# A nanobody against the CRISPR-associated protein Cse2/CasB

The nanobody covered a largely helical, highly charged surface of Cse2/CasB, a type I-E CRISPR-associated protein from Enterobacteriaceae. Glutamates and arginines dotted these helices, and loops bordered them. All structures and outcomes here came from a prediction model, and real binding may differ.

Target sequence: HTLWKIEAQEWRFTALALVAAVAANVKAIDERQPFAAQLAAVMSKGRFTRLSAVKTPDELLRQLRRAVRLLNGSVNLDSLAEGVFRWCQESDDLLNHHRRQQRPTEFIRIRWALEYYQAGDADNEQNQ

Starting nanobody: QVQLQESGGGLVQAGGSLRLSCAASGSISSKSDMGWYRQAPGKEREFVAGIDHYGTRLYADSVKGRFTISRDNAKNTVYLQMNSLKPEDTAVYYCAVKQRTFGGGYYWGESNYDYWGQGTQVTVSS

Here is the predicted structure of the unmutated complex.
């Protein structure tokens, strides 16, 4: 039995651990908008850029805990968890030189940016 | 089972407008994502526009500013308003739905849509 098969699934354990650690600080579930869109009201563009640019699970955890604190624990946990799983999968793909045929907008960092910036647009035009 | 039916295609002059509709029948999750793809003769199917269940919209660069995607959740219908049409927009347009299943809804990518429509022809003459 090869370590390759074990390592091919390790990112899921990392994602579960990250979600569990962040979820410990969640006080209420708010599913009205995706997690990155929630941040548009409480996180500056500079802080959001730093979150979207993290490269390690430890960095991601620290930024996500800060984000949950800014939201006073009111979080779309389902959206957050989906983002963490995609982040970990994409990181694992890079480490194993597994190149997917994905459009740029299918990467989680780009999806987070779409959600974050479109929430600002919706506040101006569609939240009425 | 979900079935998708596109409508609203046809022949239009360059600069004109069309509105595509896609109605979904059957059991569809409130957490579904919907989108439009197109395929011109001799080319691969390409993404046009998508809208998730939160209303987050995504457009291909070639259609930004000209096309608008919207959805009516009460009717399980997604729309594509196509303005300022160009001959290069000529294609068969396909509706697609991605539906989250029990236990989780972890996305693996937007290209993994669960259901596809039969397509509607859009032809833009010069």
């Amino acid at each position: 039995h090869t370590l390759w098969k074990i390592e091919a699934q390790e990112w899921r354990f990392t994602a579960l651990a990250l979600v569990a650690a962040v979820a410990a600080n969640v006080k209420a579930i708010d599913e009205r908008q995706p997690f990155a869109a929630q941040l548009a009201a409480v996180m500056s563009k500079g802080r959001f850029t730093r979150l979207s640019a993290v490269k390690t699970p430890d960095e991601l955890l620290r930024q996500l805990r800060r984000a949950v604190r800014l939201l006073n624990g009111s979080v779309n946990l389902d959206s957050l968890a989906e983002g963490v799983f995609r982040w970990c999968q994409e990181s694992d793909d890079l480490l194993n030189h597994h190149r997917r045929q994905q459009r740029p907008t299918e990467f989680i960092r780009i999806r987070w940016a779409l959600e974050y910036y479109q929430a600002g647009d919706a506040d101006n035009e569609q939240n009425q | 089972q979900v079935q998708l039916q596109e409508s609203g295609g046809g022949l239009v002059q360059a600069g004109g407008s069309l509105r595509l509709s896609c109605a979904a029948s059957g059991s569809i999750s409130s957490k579904s994502d919907m989108g439009w793809y197109r395929q011109a003769p001799g080319k691969e199917r390409e993404f046009v526009a998508g809208i998730d269940h939160y209303g987050t919209r995504l457009y291909a660069d070639s259609v930004k500013g000209r096309f608008t995607i919207s959805r009516d959740n009460a009717k399980n219908t997604v729309y594509l308003q196509m303005n300022s049409l160009k001959p290069e927009d000529t294609a068969v347009y396909y509706c697609a739905v991605k539906q989250r299943t029990f236990g989780g809804g972890y996305y693996w990518g937007e290209s993994n849509y669960d259901y596809w429509g039969q397509g509607t022809q859009v032809t833009v003459s010069s």

Residues are numbered sequentially along each chain, without an antibody numbering scheme. At the start, the binder's CDR2 lay across target Q33, P34, R111 and E115, with binder D52 forming a salt bridge to R111. CDR3 reached target E82, F85 and E106. Each mutant was made from, and compared with, the best design so far.

## CDR2 and the neighboring loops

The first mutant, T56I in CDR2, improved predicted binding and was carried forward. The threonine had rested against target E115, whereas isoleucine also reached P34, R111, L114 and Q118. The larger, nonpolar side chain probably suited a patch formed by proline, leucine and the carbon stems of polar residues. The pose shifted, bringing binder Y107 against target R86 and R111.

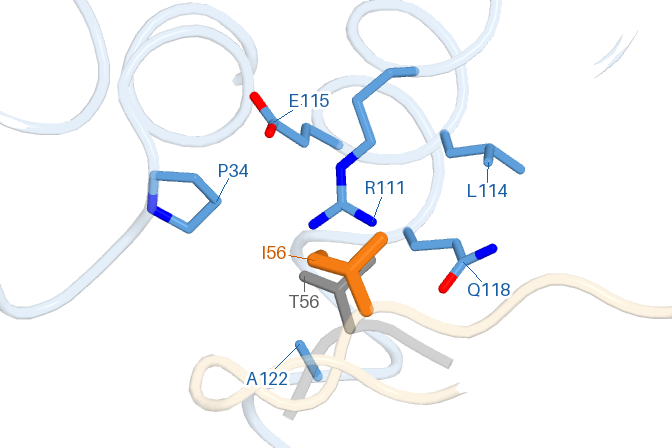
T56I among target P34, R111, L114, E115 and Q118, with the old side chain gray, the new one orange and target residues blue. Here and below, any dashes link polar atoms that lie close in one sampled model; the text counts only contacts that most of the models share.

I28L in CDR1 left predicted binding unchanged and was not kept. Neither side chain made steady contact with the target. The pose moved and binder Y107 parted from target R111, at no evident cost.

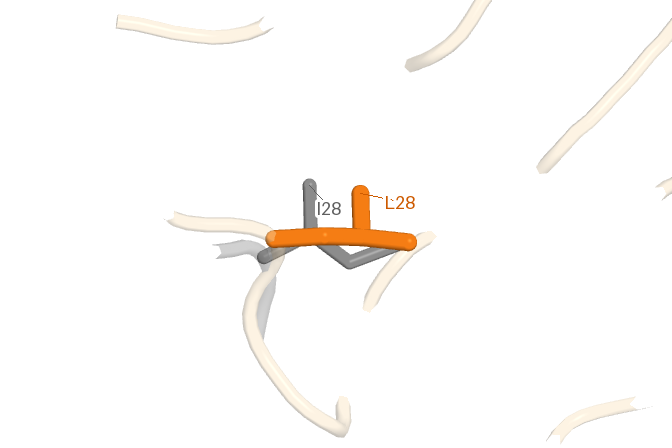
I28L, with no target residue close enough to draw.

Pairing G55R in CDR2 with G104Q in CDR3 gave a predicted gain, and both changes stayed. Binder G55 had only grazed target Q118, while the arginine lay against Q126. The glutamine lightly touched target E82, where the glycine had made no steady contact. Either added side chain, or the accompanying shift in pose, could have been responsible.

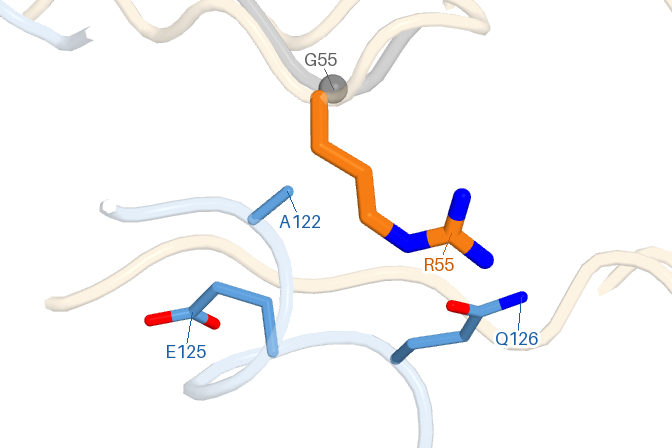
G55R beside target A122, E125 and Q126.

The CDR3 mutant G103N ranked lower and was dropped. Neither residue contacted the target steadily, so contacts did not explain the loss. The pose shifted, and the loop may have needed a backbone shape that glycine adopts more easily.

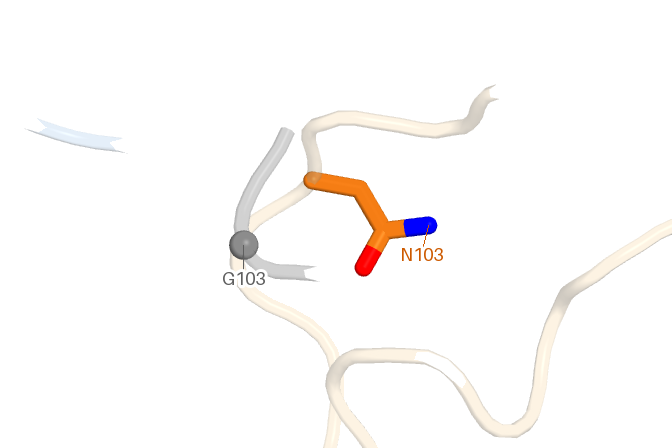
G103N, with the old binder laid onto the new pose and no target residue near enough to show.

Predicted binding was reduced by R57H in CDR2 together with F102Y in CDR3. Histidine kept the backbone hydrogen bond to target Q118 and leaned against that residue, but lost the arginine's salt bridge to E125. Binder position 102 made no steady contact before or after. The pose moved, adding contact between binder L58 and target L114. Losing the charge was a plausible cause, though the tyrosine could also have contributed.

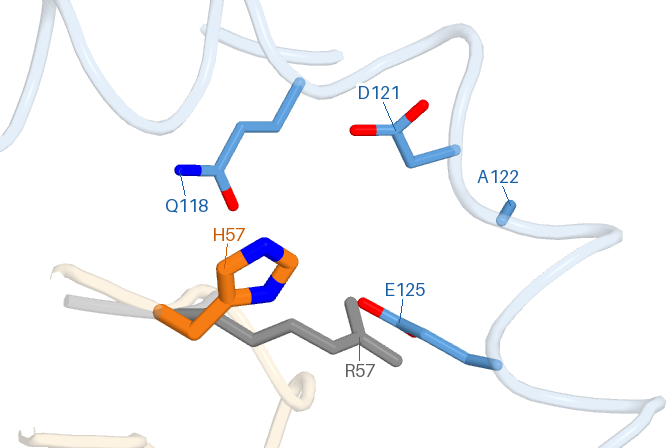
R57H near target Q118, D121, A122 and E125.

R57N, again with F102Y, brought a large predicted loss. The model could not place this binder reliably, so no new contacts could be read. Since this mutant and the previous one differed only at binder position 57, asparagine appeared to be a poorer substitute than histidine, perhaps because it offered less surface as well as no charge. Neither pair was kept.

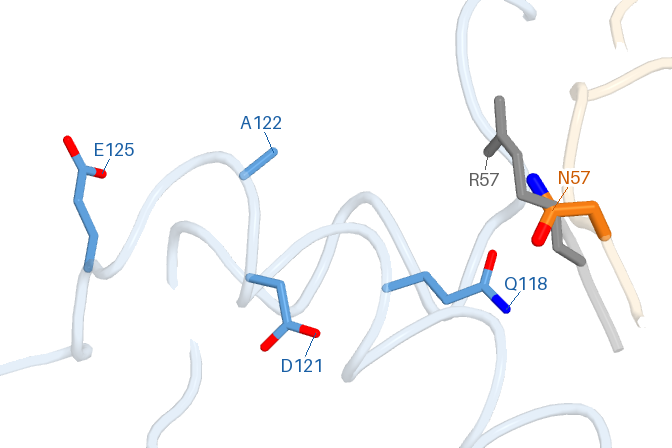
R57N with target Q118, D121, A122 and E125.

The CDR2 pair Y54E and R57L ranked far lower and was discarded. Binder Y54 had lain against target Q33 and P34 and hydrogen-bonded to N76, while binder R57 had paired with E125. The mutant had no dependable placement. Removing a ring, adding an acid near target D78 and E115, and losing a positive charge could each have hurt.

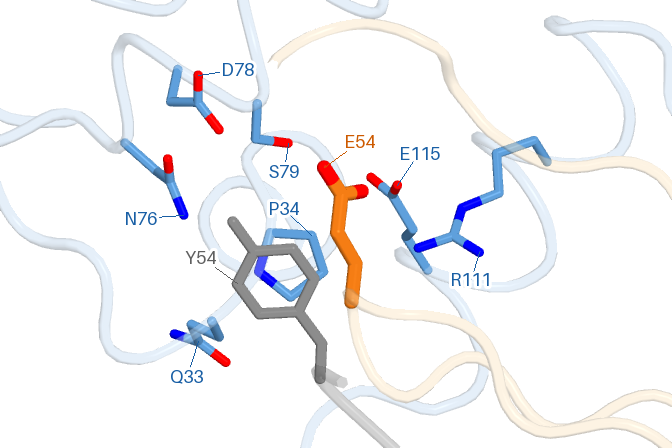
Y54E laid onto the earlier design's pose, near target Q33, P34, N76, D78 and E115.

Shortening the binder's isoleucine with I56V reduced predicted binding, so isoleucine stayed. Valine still met target L114 and E115 but no longer reached P34, R111 or Q118, and added contact between binder F47 and target R103 did not compensate. Valine is about the size of the original threonine, which suggested that this site needed reach as well as nonpolar character.

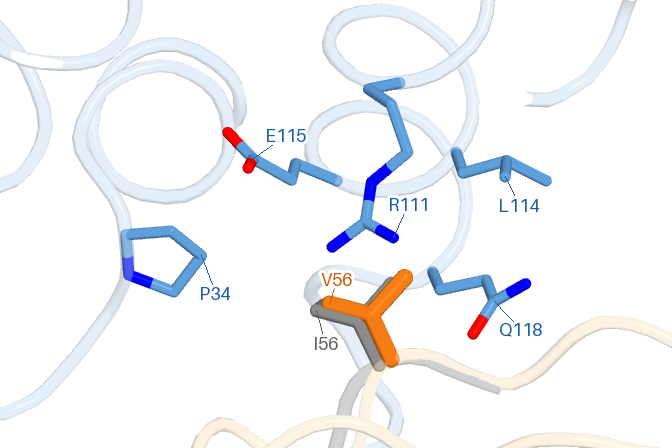
I56V among target P34, R111, L114, E115 and Q118.

A large predicted loss followed K31Y in CDR1 combined with Y106F in CDR3, and neither was retained. Binder K31 had by then only brushed target E31 and D78, while binder Y106 had rested on E82 and R111. Neither replacement made steady contact, and binder I56 also lost target R111. The tyrosine hydroxyl may have suited those charged neighbors, but its role could not be separated from the lysine's.

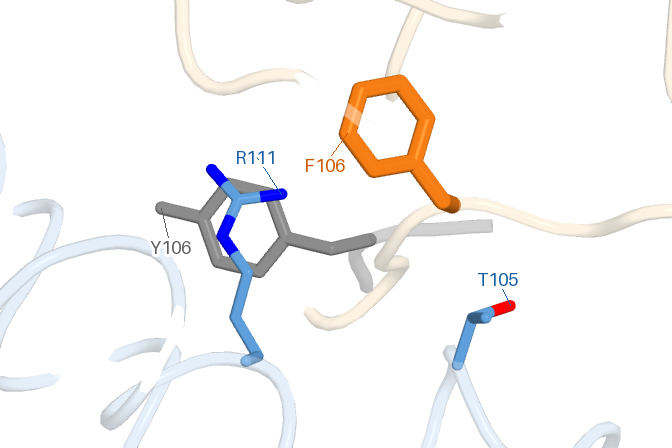
Y106F with target T105 and R111, the old binder laid onto the new pose.

Y54Q with I56T, both in CDR2, ranked far lower and was set aside. No reliable pose emerged to compare with the earlier one, in which the tyrosine and isoleucine had both touched target P34. Threonine had already ranked below isoleucine, so the cost of losing the ring itself remained uncertain.

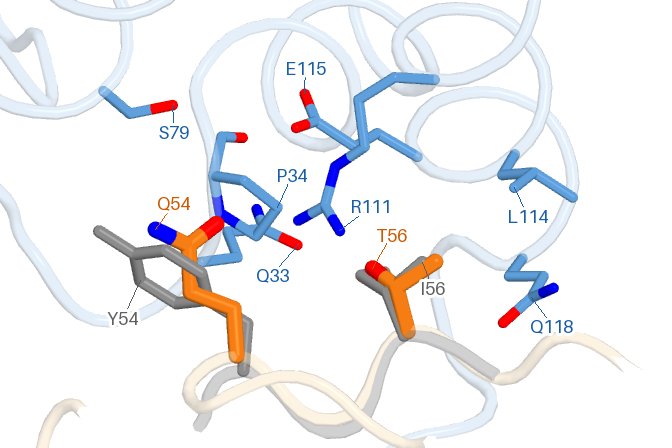
Y54Q and I56T laid onto the earlier design's pose, near target Q33, P34, R111, L114, E115 and Q118.

## CDR3 and the edge of CDR2

With G109S in CDR3, predicted binding held level, and the glycine was retained. Both residues only skimmed target E106, suggesting room for a small side chain but little for it to do. Binder F102 gained contact with target E82 without lifting the ranking.

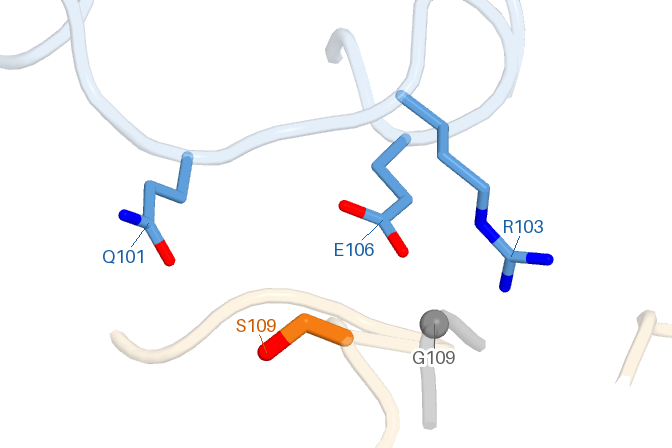
G109S near target Q101, R103 and E106.

Y113I, late in CDR3, ranked higher and became the best design so far. Neither side chain steadily touched the target, but other parts of the loop gained contacts. Binder F102 met target E82, binder Y106 met R86, and the backbone of binder W108 hydrogen-bonded to E106. The change probably acted indirectly, through the shape of the loop.

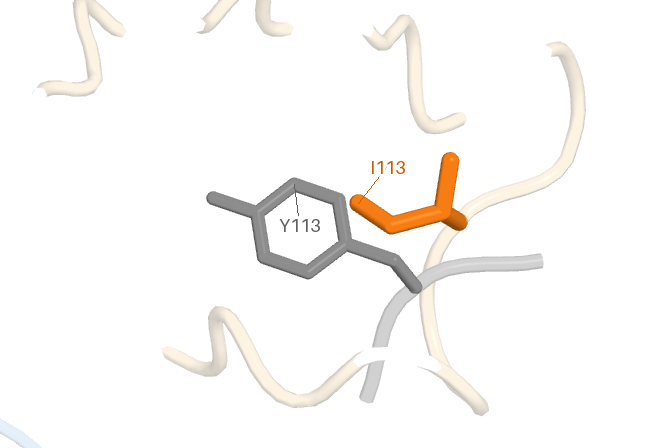
Y113I, with no target residue within drawing range.

L58I in CDR2 and D114N in CDR3 together improved predicted binding, and both were carried forward. Isoleucine sat against target T105 as leucine had, and binder position 114 made no steady contact in either form. Binder F47 gained contact with target R103, while binder I56 lost L114. Removing a negative charge or altering the branching might have helped, but these contacts did not settle the cause.

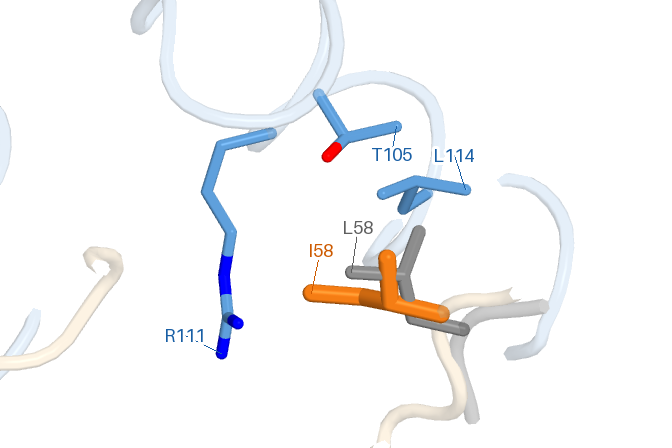
L58I near target T105, R111 and L114.

F102L in CDR3 caused a large predicted loss and was rejected. The phenylalanine had come to lie across target A81, E82 and F85, whereas leucine kept E82 and F85 but missed A81. Binder R100 was no longer close to the like charge of target R111, yet that did not rescue the mutant. A broad, flat ring probably covered this helix face better than a branched chain.

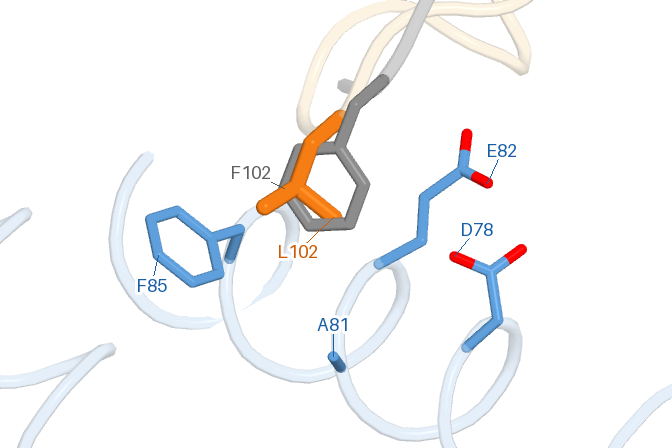
F102L beside target D78, A81, E82 and F85.

Y107A in CDR3 made no appreciable difference to predicted binding and was not adopted. The tyrosine had hydrogen-bonded to target R86 and lain against R86, Q102 and E106, while alanine only brushed E106. Those polar contacts may have been worth little more than contact with water.

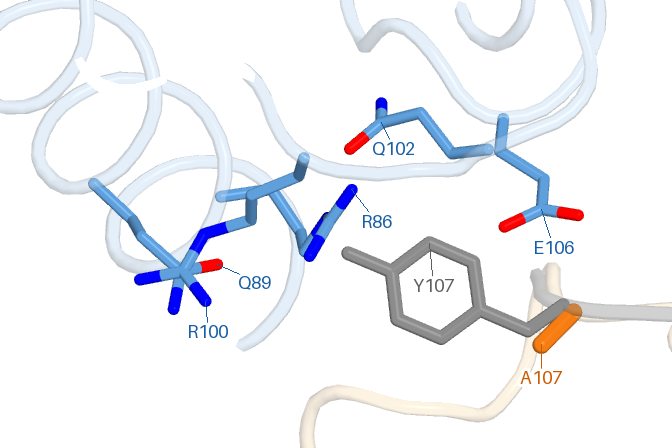
Y107A near target R86, Q89, Q102 and E106.

## The whole interface

The best design overall carried G55R, T56I, L58I, G104Q, Y113I and D114N. It ranked far higher than the starting nanobody, and its interface was predicted with confidence.

Final nanobody: QVQLQESGGGLVQAGGSLRLSCAASGSISSKSDMGWYRQAPGKEREFVAGIDHYRIRIYADSVKGRFTISRDNAKNTVYLQMNSLKPEDTAVYYCAVKQRTFGQGYYWGESNINYWGQGTQVTVSS

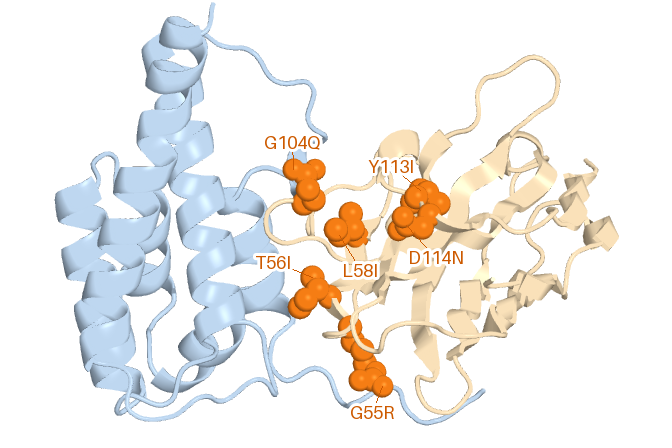
The final complex, with the target pale blue, the binder pale orange and side chains that differ from the start shown as orange spheres.

In CDR2, the predictions favored isoleucine at binder position 56, nonpolar and long enough to span target P34, R111, E115 and Q118. Every mutant that replaced binder Y54 or R57 ranked lower, though each carried a second change. That tentatively supported a ring against target Q33 and P34, and a positive charge toward the acidic stretch holding D121, the final partner of binder R57. Binder D52 formed a salt bridge with target R111 but was never varied.

In CDR3, the predictions favored phenylalanine over leucine at binder position 102, against target A81, E82 and F85. They also favored glycine at 103, whose backbone finally bonded to target E82, and isoleucine at 113, away from the target. With less certainty, they supported tyrosine at binder position 106, near target E82, R86 and R111. Binder positions 28, 107 and 109 tolerated the substitutions tried. The changes to avoid were smaller side chains at binder positions 56 and 102, asparagine at 103 and, probably, loss of the ring at 54 or the charge at 57.